Antibody Fv variants against a SnoaL-like protein

The target is a SnoaL-like domain-containing protein from Sphingomonadaceae.

Target sequence: MDLEKRALAADLLHEFCWRADSGAGTGIAELFTDDATVATPHFRLAGREQIDAWFSERAKPGERTVRHLLSNLRFDEREDGTMEVTAYSMVTILLPTGEAARVAVGTSTDELVFEGGRALFARRQLDIAFEGRLPVDGGAA

Starting heavy (HC) and light (LC) chains, each numbered sequentially: VH: QVQLQQSGAELMKPGASVKISCKSTGYDSKQFFFEWIKQRPGHGLEWIGEILLLIKQTNYNEKFKGKATFTADTSSNTAYMQLSSLTFEDSAVYYCARTFYDEYGFLMDYWGQGTSVTVSS VL: DIVMTQSPSSLSASLGGRVTITCKASQDVDIFLGWYQHRPGKGPRLLIHYTSSLEPGIPSRFSGGGSGRDYSFNISNLEPEDIATYYCLQYNSGKTFGGGTKLEIK

Co-folded model of the target and the binder:
Amino acid sequence: MDLEKRALAADLLHEFCWRADSGAGTGIAELFTDDATVATPHFRLAGREQIDAWFSERAKPGERTVRHLLSNLRFDEREDGTMEVTAYSMVTILLPTGEAARVAVGTSTDELVFEGGRALFARRQLDIAFEGRLPVDGGAA
Amino acid sequence: QVQLQQSGAELMKPGASVKISCKSTGYDSKQFFFEWIKQRPGHGLEWIGEILLLIKQTNYNEKFKGKATFTADTSSNTAYMQLSSLTFEDSAVYYCARTFYDEYGFLMDYWGQGTSVTVSS
Amino acid sequence: DIVMTQSPSSLSASLGGRVTITCKASQDVDIFLGWYQHRPGKGPRLLIHYTSSLEPGIPSRFSGGGSGRDYSFNISNLEPEDIATYYCLQYNSGKTFGGGTKLEIK
Repeated sequence: MDLEKRALAADLLHEFCWRADSGAGTGIAELFTDDATVATPHFRLAGREQIDAWFSERAKPGERTVRHLLSNLRFDEREDGTMEVTAYSMVTILLPTGEAARVAVGTSTDELVFEGGRALFARRQLDIAFEGRLPVDGGAA
Repeated sequence: QVQLQQSGAELMKPGASVKISCKSTGYDSKQFFFEWIKQRPGHGLEWIGEILLLIKQTNYNEKFKGKATFTADTSSNTAYMQLSSLTFEDSAVYYCARTFYDEYGFLMDYWGQGTSVTVSS
Repeated sequence: DIVMTQSPSSLSASLGGRVTITCKASQDVDIFLGWYQHRPGKGPRLLIHYTSSLEPGIPSRFSGGGSGRDYSFNISNLEPEDIATYYCLQYNSGKTFGGGTKLEIK
């Protein structure tokens, strides 16, 4: 197991979450290869242009609070030098008018490539295991 | 608030084509599908397919491939469904609906008022 | 394509009663199953998504459950406004409505 590659992989996954949440989607496409894909249960993005268009839509000011929490990362380095990373995710989304946050718990499965001392997503598969609500005290008012 | 406004009723002859529009207004990000649903008189709801507004990705129910064609104008938040080679079985109310997506999505949570298409000789 | 078989096709129950509607999928649809209410003269209304997640504003007397291929929907404490046709919808692969259940209250 290459500890430097593992660190770069974890940093990549965490940076995605940061840009998606606090960065309002800005610069997320830079974390991907040119021909990368993102798949969810509901849709698929193919290529950096579609990924950029999708996540740049999140640049709208302050309409919601989103937090992506990742845990239980598993790293599998392949013979060709690529890496598969799986993680559990918990994503909370609170709209300005909402009384409870939506909480989605799921799994990400990512294929990473390493180039120029950094990791990039070649493929992201995002799945959901279950969803629920989290009441928010005091913050909704 | 989100509203879906559909074009008006259509009276058509067999063999013709018709194009129905659906415009979204309100809390619009462009990260949603327009869904198209058919309901014949006395029948249940039938999903025709969908188009993702932002990138125009389409998914069709196999039954409607060749019958329905989706397009969209992303800048105007408007989707179109064209029905070709109309038959009496195409007489129905056609709904559009929205599936909003934010990683994990919302299911068809807003519906248009429906567009009645009548095919008669 | 995934086929959804909804039962029963029609149903009659008393005010204050309880009903159960079922849907069986031809393939595993995981959590990706919703329930719709279609009242006469109104558009369809989403009640439940992700099998059991109640939409905001929907009374808790509506509930859903199940997994894999077998799903159920329950209404308790029936009220006159519950007269409608109910549909399941799978959205794991494409989208497929069940055939519908027409609920009447006697």

All structures and outcomes here were computed, and real binding may differ.

The first trial, LC Tyr50→Val, lost to the starting design on predicted affinity. This CDR-L2 tyrosine had hydrogen-bonded to target His42 and packed against target Ile128 and Glu131. Valine, shorter and unable to hydrogen-bond through its side chain, kept only Glu131. LC Phe32 also came away from target Pro41 and His42, so the damage seemed to spread.

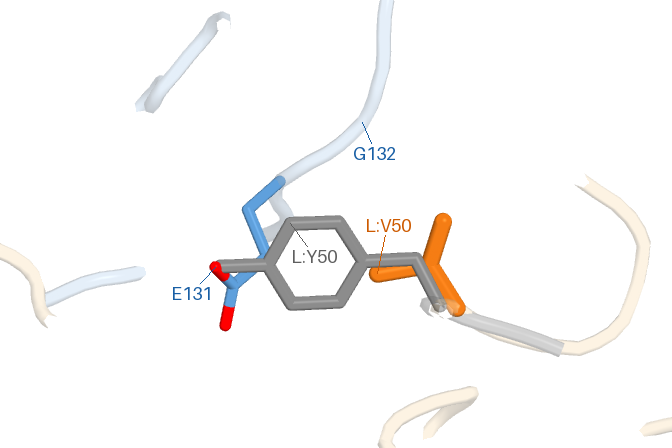
LC Tyr50→Val near target Glu131 and Gly132, with the old binder overlaid on the new pose, the old side chain gray, the new one orange and target residues blue. Throughout, dashed lines are the polar contacts of just the one model drawn; the text goes by what most predictions agree on, which may be fewer bonds.

The model suggested that HC Tyr104→Phe left recognition about the same, and it was not kept. This CDR-H3 residue lost a backbone hydrogen bond to target His42 and its packing on target Ile128. It held on to target Val91 and Ala104 and added Ile93, Arg102 and Val103. On this largely hydrophobic strand surface, the ring probably mattered more than the hydroxyl.

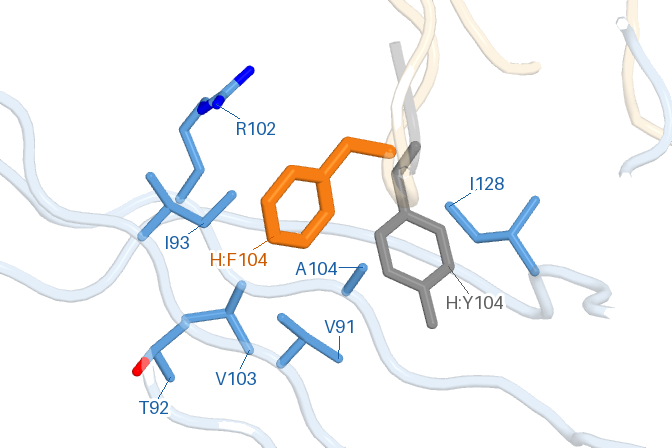
HC Tyr104→Phe among target Val91, Ile93, Arg102, Ala104 and Ile128.

HC Tyr101→Leu was a probable wash, leaving the incumbent in place. Leucine gave up the tyrosine's contact with target His42 but still packed on target Phe43 and Trp54. A smaller nonpolar side chain apparently covered those rings well enough.

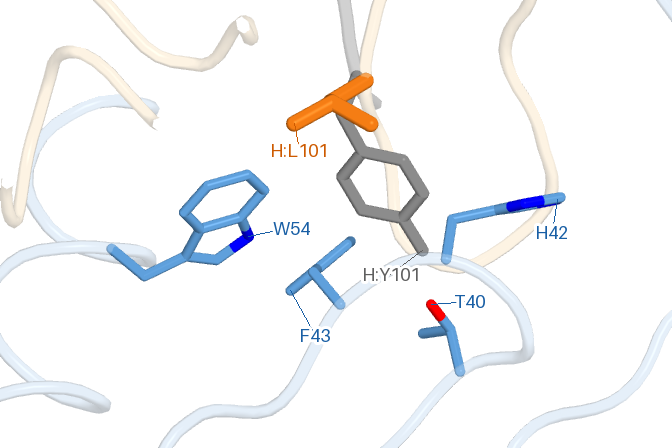
HC Tyr101→Leu beside target His42, Phe43 and Trp54.

HC Met108→Lys gave a better predicted binder and became the incumbent. Neither residue made steady contact with the target, but the rest of CDR-H3 shifted. HC Glu103 gained a hydrogen bond to target Trp54, and HC Tyr104 a backbone hydrogen bond to target Arg102. HC Leu107 replaced HC Phe106 against that arginine. Any benefit was probably indirect, through the loop's shape.

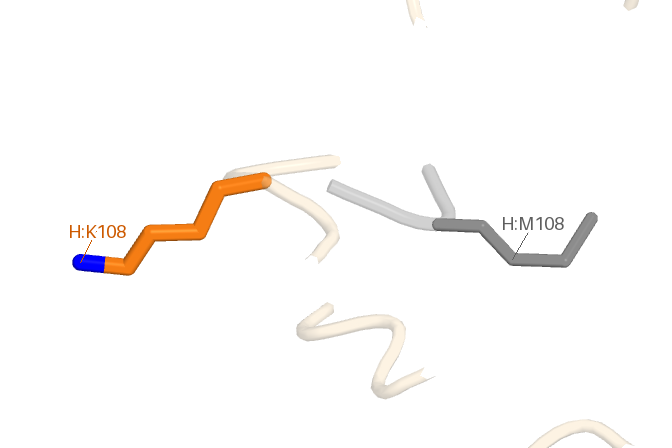
HC Met108→Lys, with the old binder overlaid on the new pose and no target residue close enough to draw.

For LC Tyr91→Trp, the computed call was worse, and it was dropped. Both rings packed on target His42 from CDR-L3. HC Tyr104 picked up target Leu126, but HC Glu103 lost its hydrogen bond to target Trp54. The bulkier indole may have nudged CDR-H3 while adding no partner of its own.

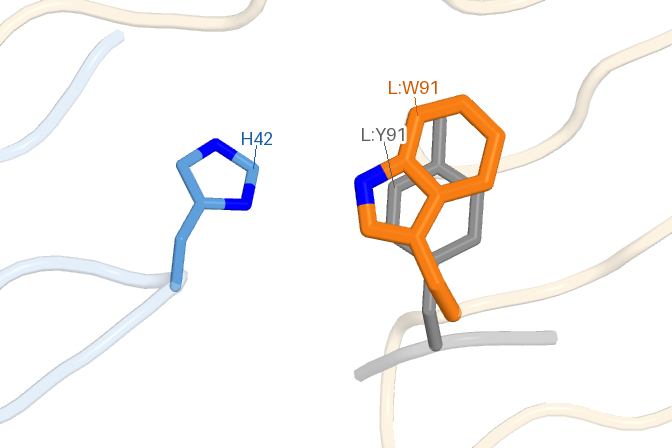
LC Tyr91→Trp next to target His42.

With HC Leu54→Pro, predicted affinity fell, so leucine stayed. It had packed on Ala53 and Trp54 in a target helix, whereas proline reached only Trp54. HC Lys30 also lost its backbone hydrogen bond to target Glu57, and HC Leu107 left target Arg102. Proline's short reach and constrained backbone likely suited this part of CDR-H2 poorly.

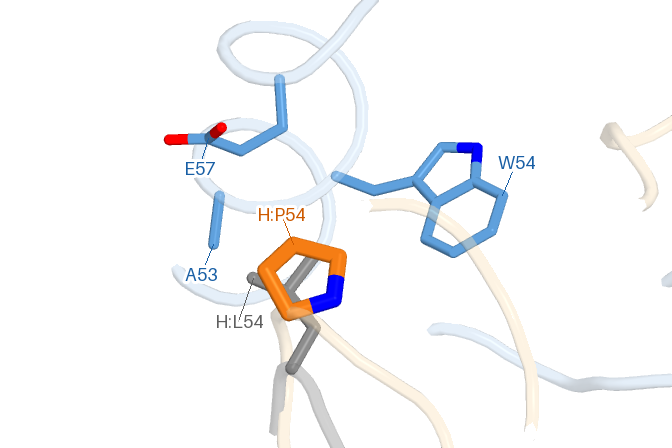
HC Leu54→Pro against target Ala53, Trp54 and Glu57.

HC Gln31→Arg beat the incumbent on predicted affinity and was carried forward. Like glutamine, this CDR-H1 arginine hydrogen-bonded to the backbone of target Trp54 and packed on target Trp54, Glu57 and Arg58. It also put a positive charge near that target arginine, while HC Glu103 lost packing on target Leu126 and HC Tyr104 its backbone bond to target Arg102. These contacts did not explain the gain.

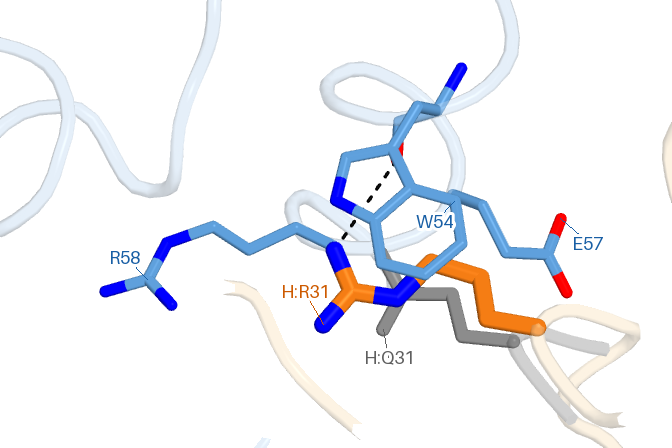
HC Gln31→Arg alongside target Trp54, Glu57 and Arg58.

The model suggested that HC Arg31→Asn + HC Gln57→Lys + HC Tyr104→Asp severely hindered recognition, and the set was discarded. The variant could not be placed reliably on the target, so its contacts were unknown. In the incumbent, HC Arg31 lay on the helix, HC Gln57 hydrogen-bonded to the backbone of target Arg44, and HC Tyr104 hydrogen-bonded to target His68 while packing on it, Val91 and Ile93. Burying aspartate there would plausibly be costly, but no single change could be blamed.

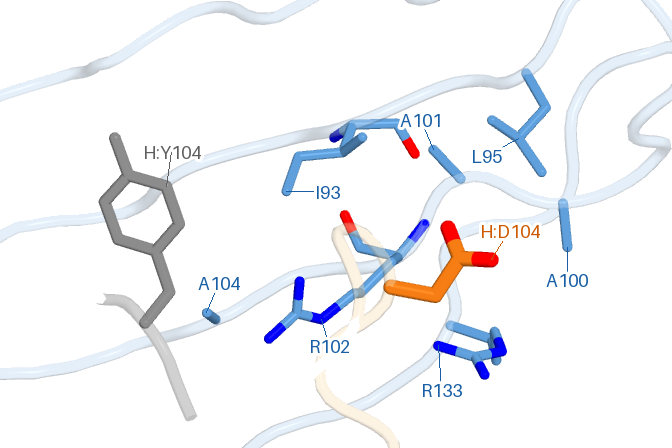
HC Tyr104→Asp, with the variant overlaid on the earlier design's pose, near target Ile93, Leu95, Arg102 and Ala104.

HC Gln57→Pro + HC Tyr104→Phe + HC Gly105→Ser was a probable impairment and was not adopted. Proline lost the bond to target Arg44. Phenylalanine packed on target His68, Ser89, Val91 and Leu126 but could not hydrogen-bond to the histidine, and serine, like glycine, only grazed the target. HC Arg31 lost its bond to target Trp54, although HC Asp102 and LC Phe32 gained packing. Phenylalanine alone had been tolerated in an earlier background, which cast some suspicion on the other changes without settling the matter.

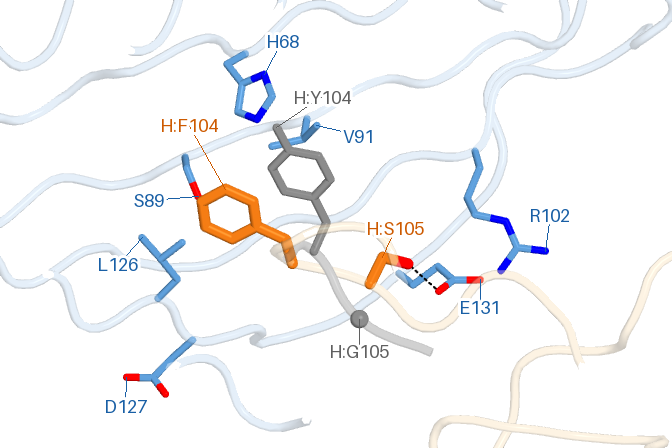
HC Tyr104→Phe + HC Gly105→Ser near target His68, Ser89, Val91, Arg102 and Leu126.

HC Arg31→Gly + HC Leu52→Phe + LC Ser53→Thr gave a far worse predicted binder, and the incumbent stood. The antibody sat in a different pose. Glycine only brushed the helix that arginine had gripped. Phenylalanine packed on target Leu45, Gln50, Ala53 and Trp54, where leucine had merely skimmed Trp54, and threonine hydrogen-bonded to target Asp127 in place of serine's Glu131. The extra packing may have reflected displacement more than a better fit.

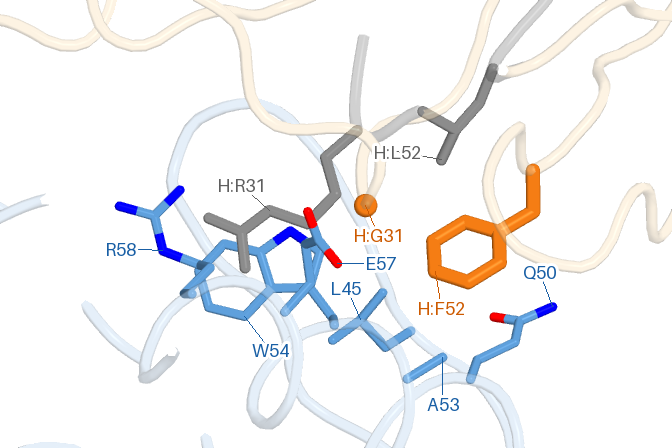
HC Arg31→Gly + HC Leu52→Phe near target Leu45, Gln50, Ala53, Trp54, Glu57 and Arg58.

For LC Tyr50→Arg, the computed call was worse, so tyrosine remained. Arginine kept the packing on target Ile128 and Glu131 and formed a salt bridge with the glutamate, but lost both the hydrogen bond and the packing with target His42. Elsewhere, HC Arg31, HC Tyr101 and HC Glu103 lost contacts with target Trp54, Phe43 and Phe55, respectively. The charge pair apparently could not replace a ring reaching the histidine.

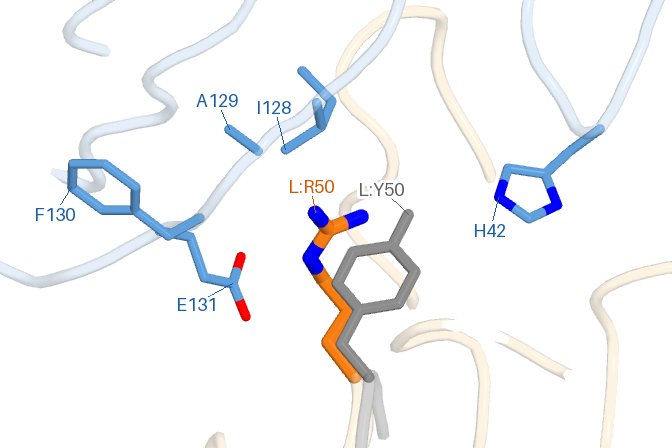
LC Tyr50→Arg beside target His42, Ile128 and Glu131.

With LC Ser53→Thr alone, predicted affinity stayed about where it was, and the incumbent was retained. Serine's hydrogen bond to target Glu131 faded to a glancing touch, while HC Tyr104 regained its backbone bond to target Arg102. The serine's bond thus looked dispensable, and threonine was unlikely to have caused the earlier triple's large loss by itself.

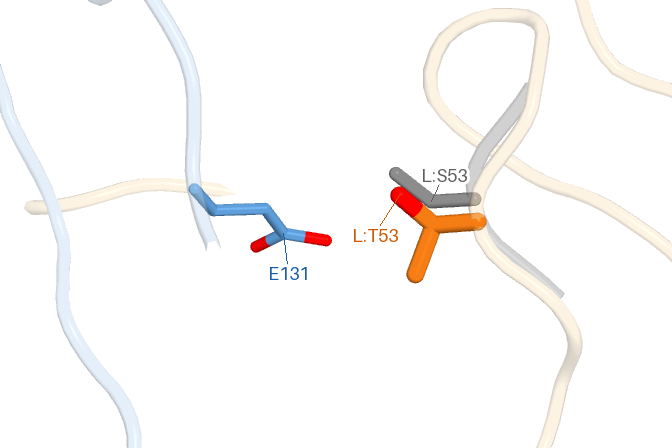
LC Ser53→Thr next to target Glu131.

LC Tyr50→Val, tried again on the current incumbent, lost heavily on predicted affinity and was rejected. Valine again kept only target Glu131, giving up His42 and Ile128. HC Arg31 switched its hydrogen bond from the backbone of target Trp54 to that of Glu57. HC Tyr101 left target Phe43, and HC Asp102 lost its salt bridge to target Arg102, though HC Phe106 gained packing. Every replacement of this tyrosine had lost target His42, suggesting that the contact helped hold the pose together.

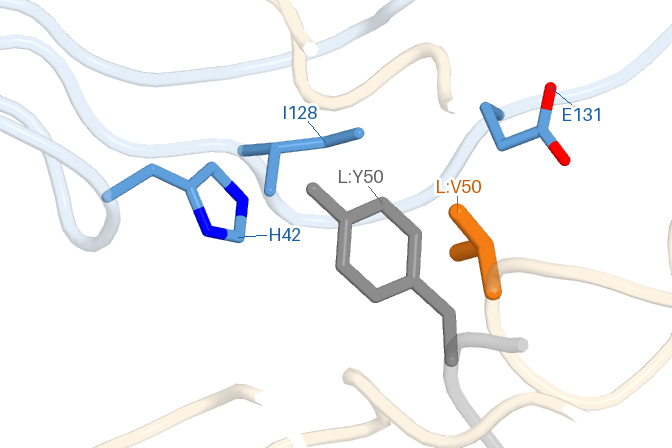
LC Tyr50→Val near target His42, Ile128 and Glu131.

The model suggested that HC Ser29→Asn + HC Lys56→Gly + HC Phe100→Glu enhanced recognition, and all three were kept. HC position 29 only grazed target Glu57 before and after, and the other two made no steady target contact. The one addition was HC Phe33 packing on target His42. Loop shape or the more negative net charge might have helped, but the contacts offered little explanation and no change was isolated.

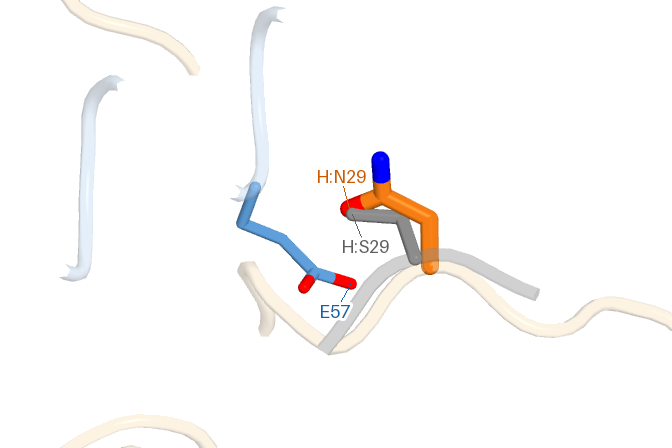
HC Ser29→Asn near target Glu57.

The best design overall carried HC Ser29→Asn + HC Gln31→Arg + HC Lys56→Gly + HC Phe100→Glu + HC Met108→Lys. It was predicted to bind far better than the start, with a confidently modelled interface.

Its sequence: VH: QVQLQQSGAELMKPGASVKISCKSTGYDNKRFFFEWIKQRPGHGLEWIGEILLLIGQTNYNEKFKGKATFTADTSSNTAYMQLSSLTFEDSAVYYCARTEYDEYGFLKDYWGQGTSVTVSS VL: DIVMTQSPSSLSASLGGRVTITCKASQDVDIFLGWYQHRPGKGPRLLIHYTSSLEPGIPSRFSGGGSGRDYSFNISNLEPEDIATYYCLQYNSGKTFGGGTKLEIK

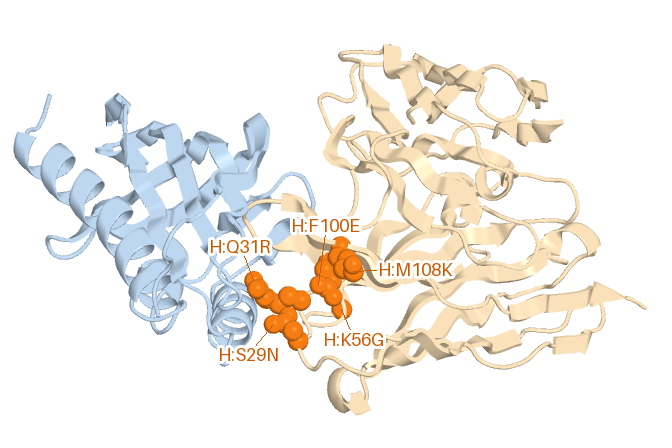
The whole final complex, with the target pale blue, the binder pale orange and side chains that differ from the start as orange spheres.

The predictions favored aromatic rings around the target's Pro41–Phe43 stretch, supplied by HC Phe33, HC Tyr101, LC Phe32, LC Tyr91 and especially LC Tyr50, whose hydroxyl could bond to target His42. Leucine was tolerated at HC position 101. The target's Val91 and Ile93 surface suited tyrosine or phenylalanine at HC position 104. Its helix around Trp54 suited HC Leu54 and the long HC Arg31. Polar support came from HC Asp102 and HC Glu103 pairing with target Arg102 and Arg58, and from HC Gln57 bonding to the backbone of target Arg44.

The predictions argued against valine or arginine at LC position 50, tryptophan at LC position 91 and proline at HC position 54. Less certainly, since they came only in combinations, they disfavored short residues at HC position 31, replacing HC Gln57, and aspartate at HC position 104. They favored keeping the main contacts and exploring nearby loop positions, even those that never touched the target.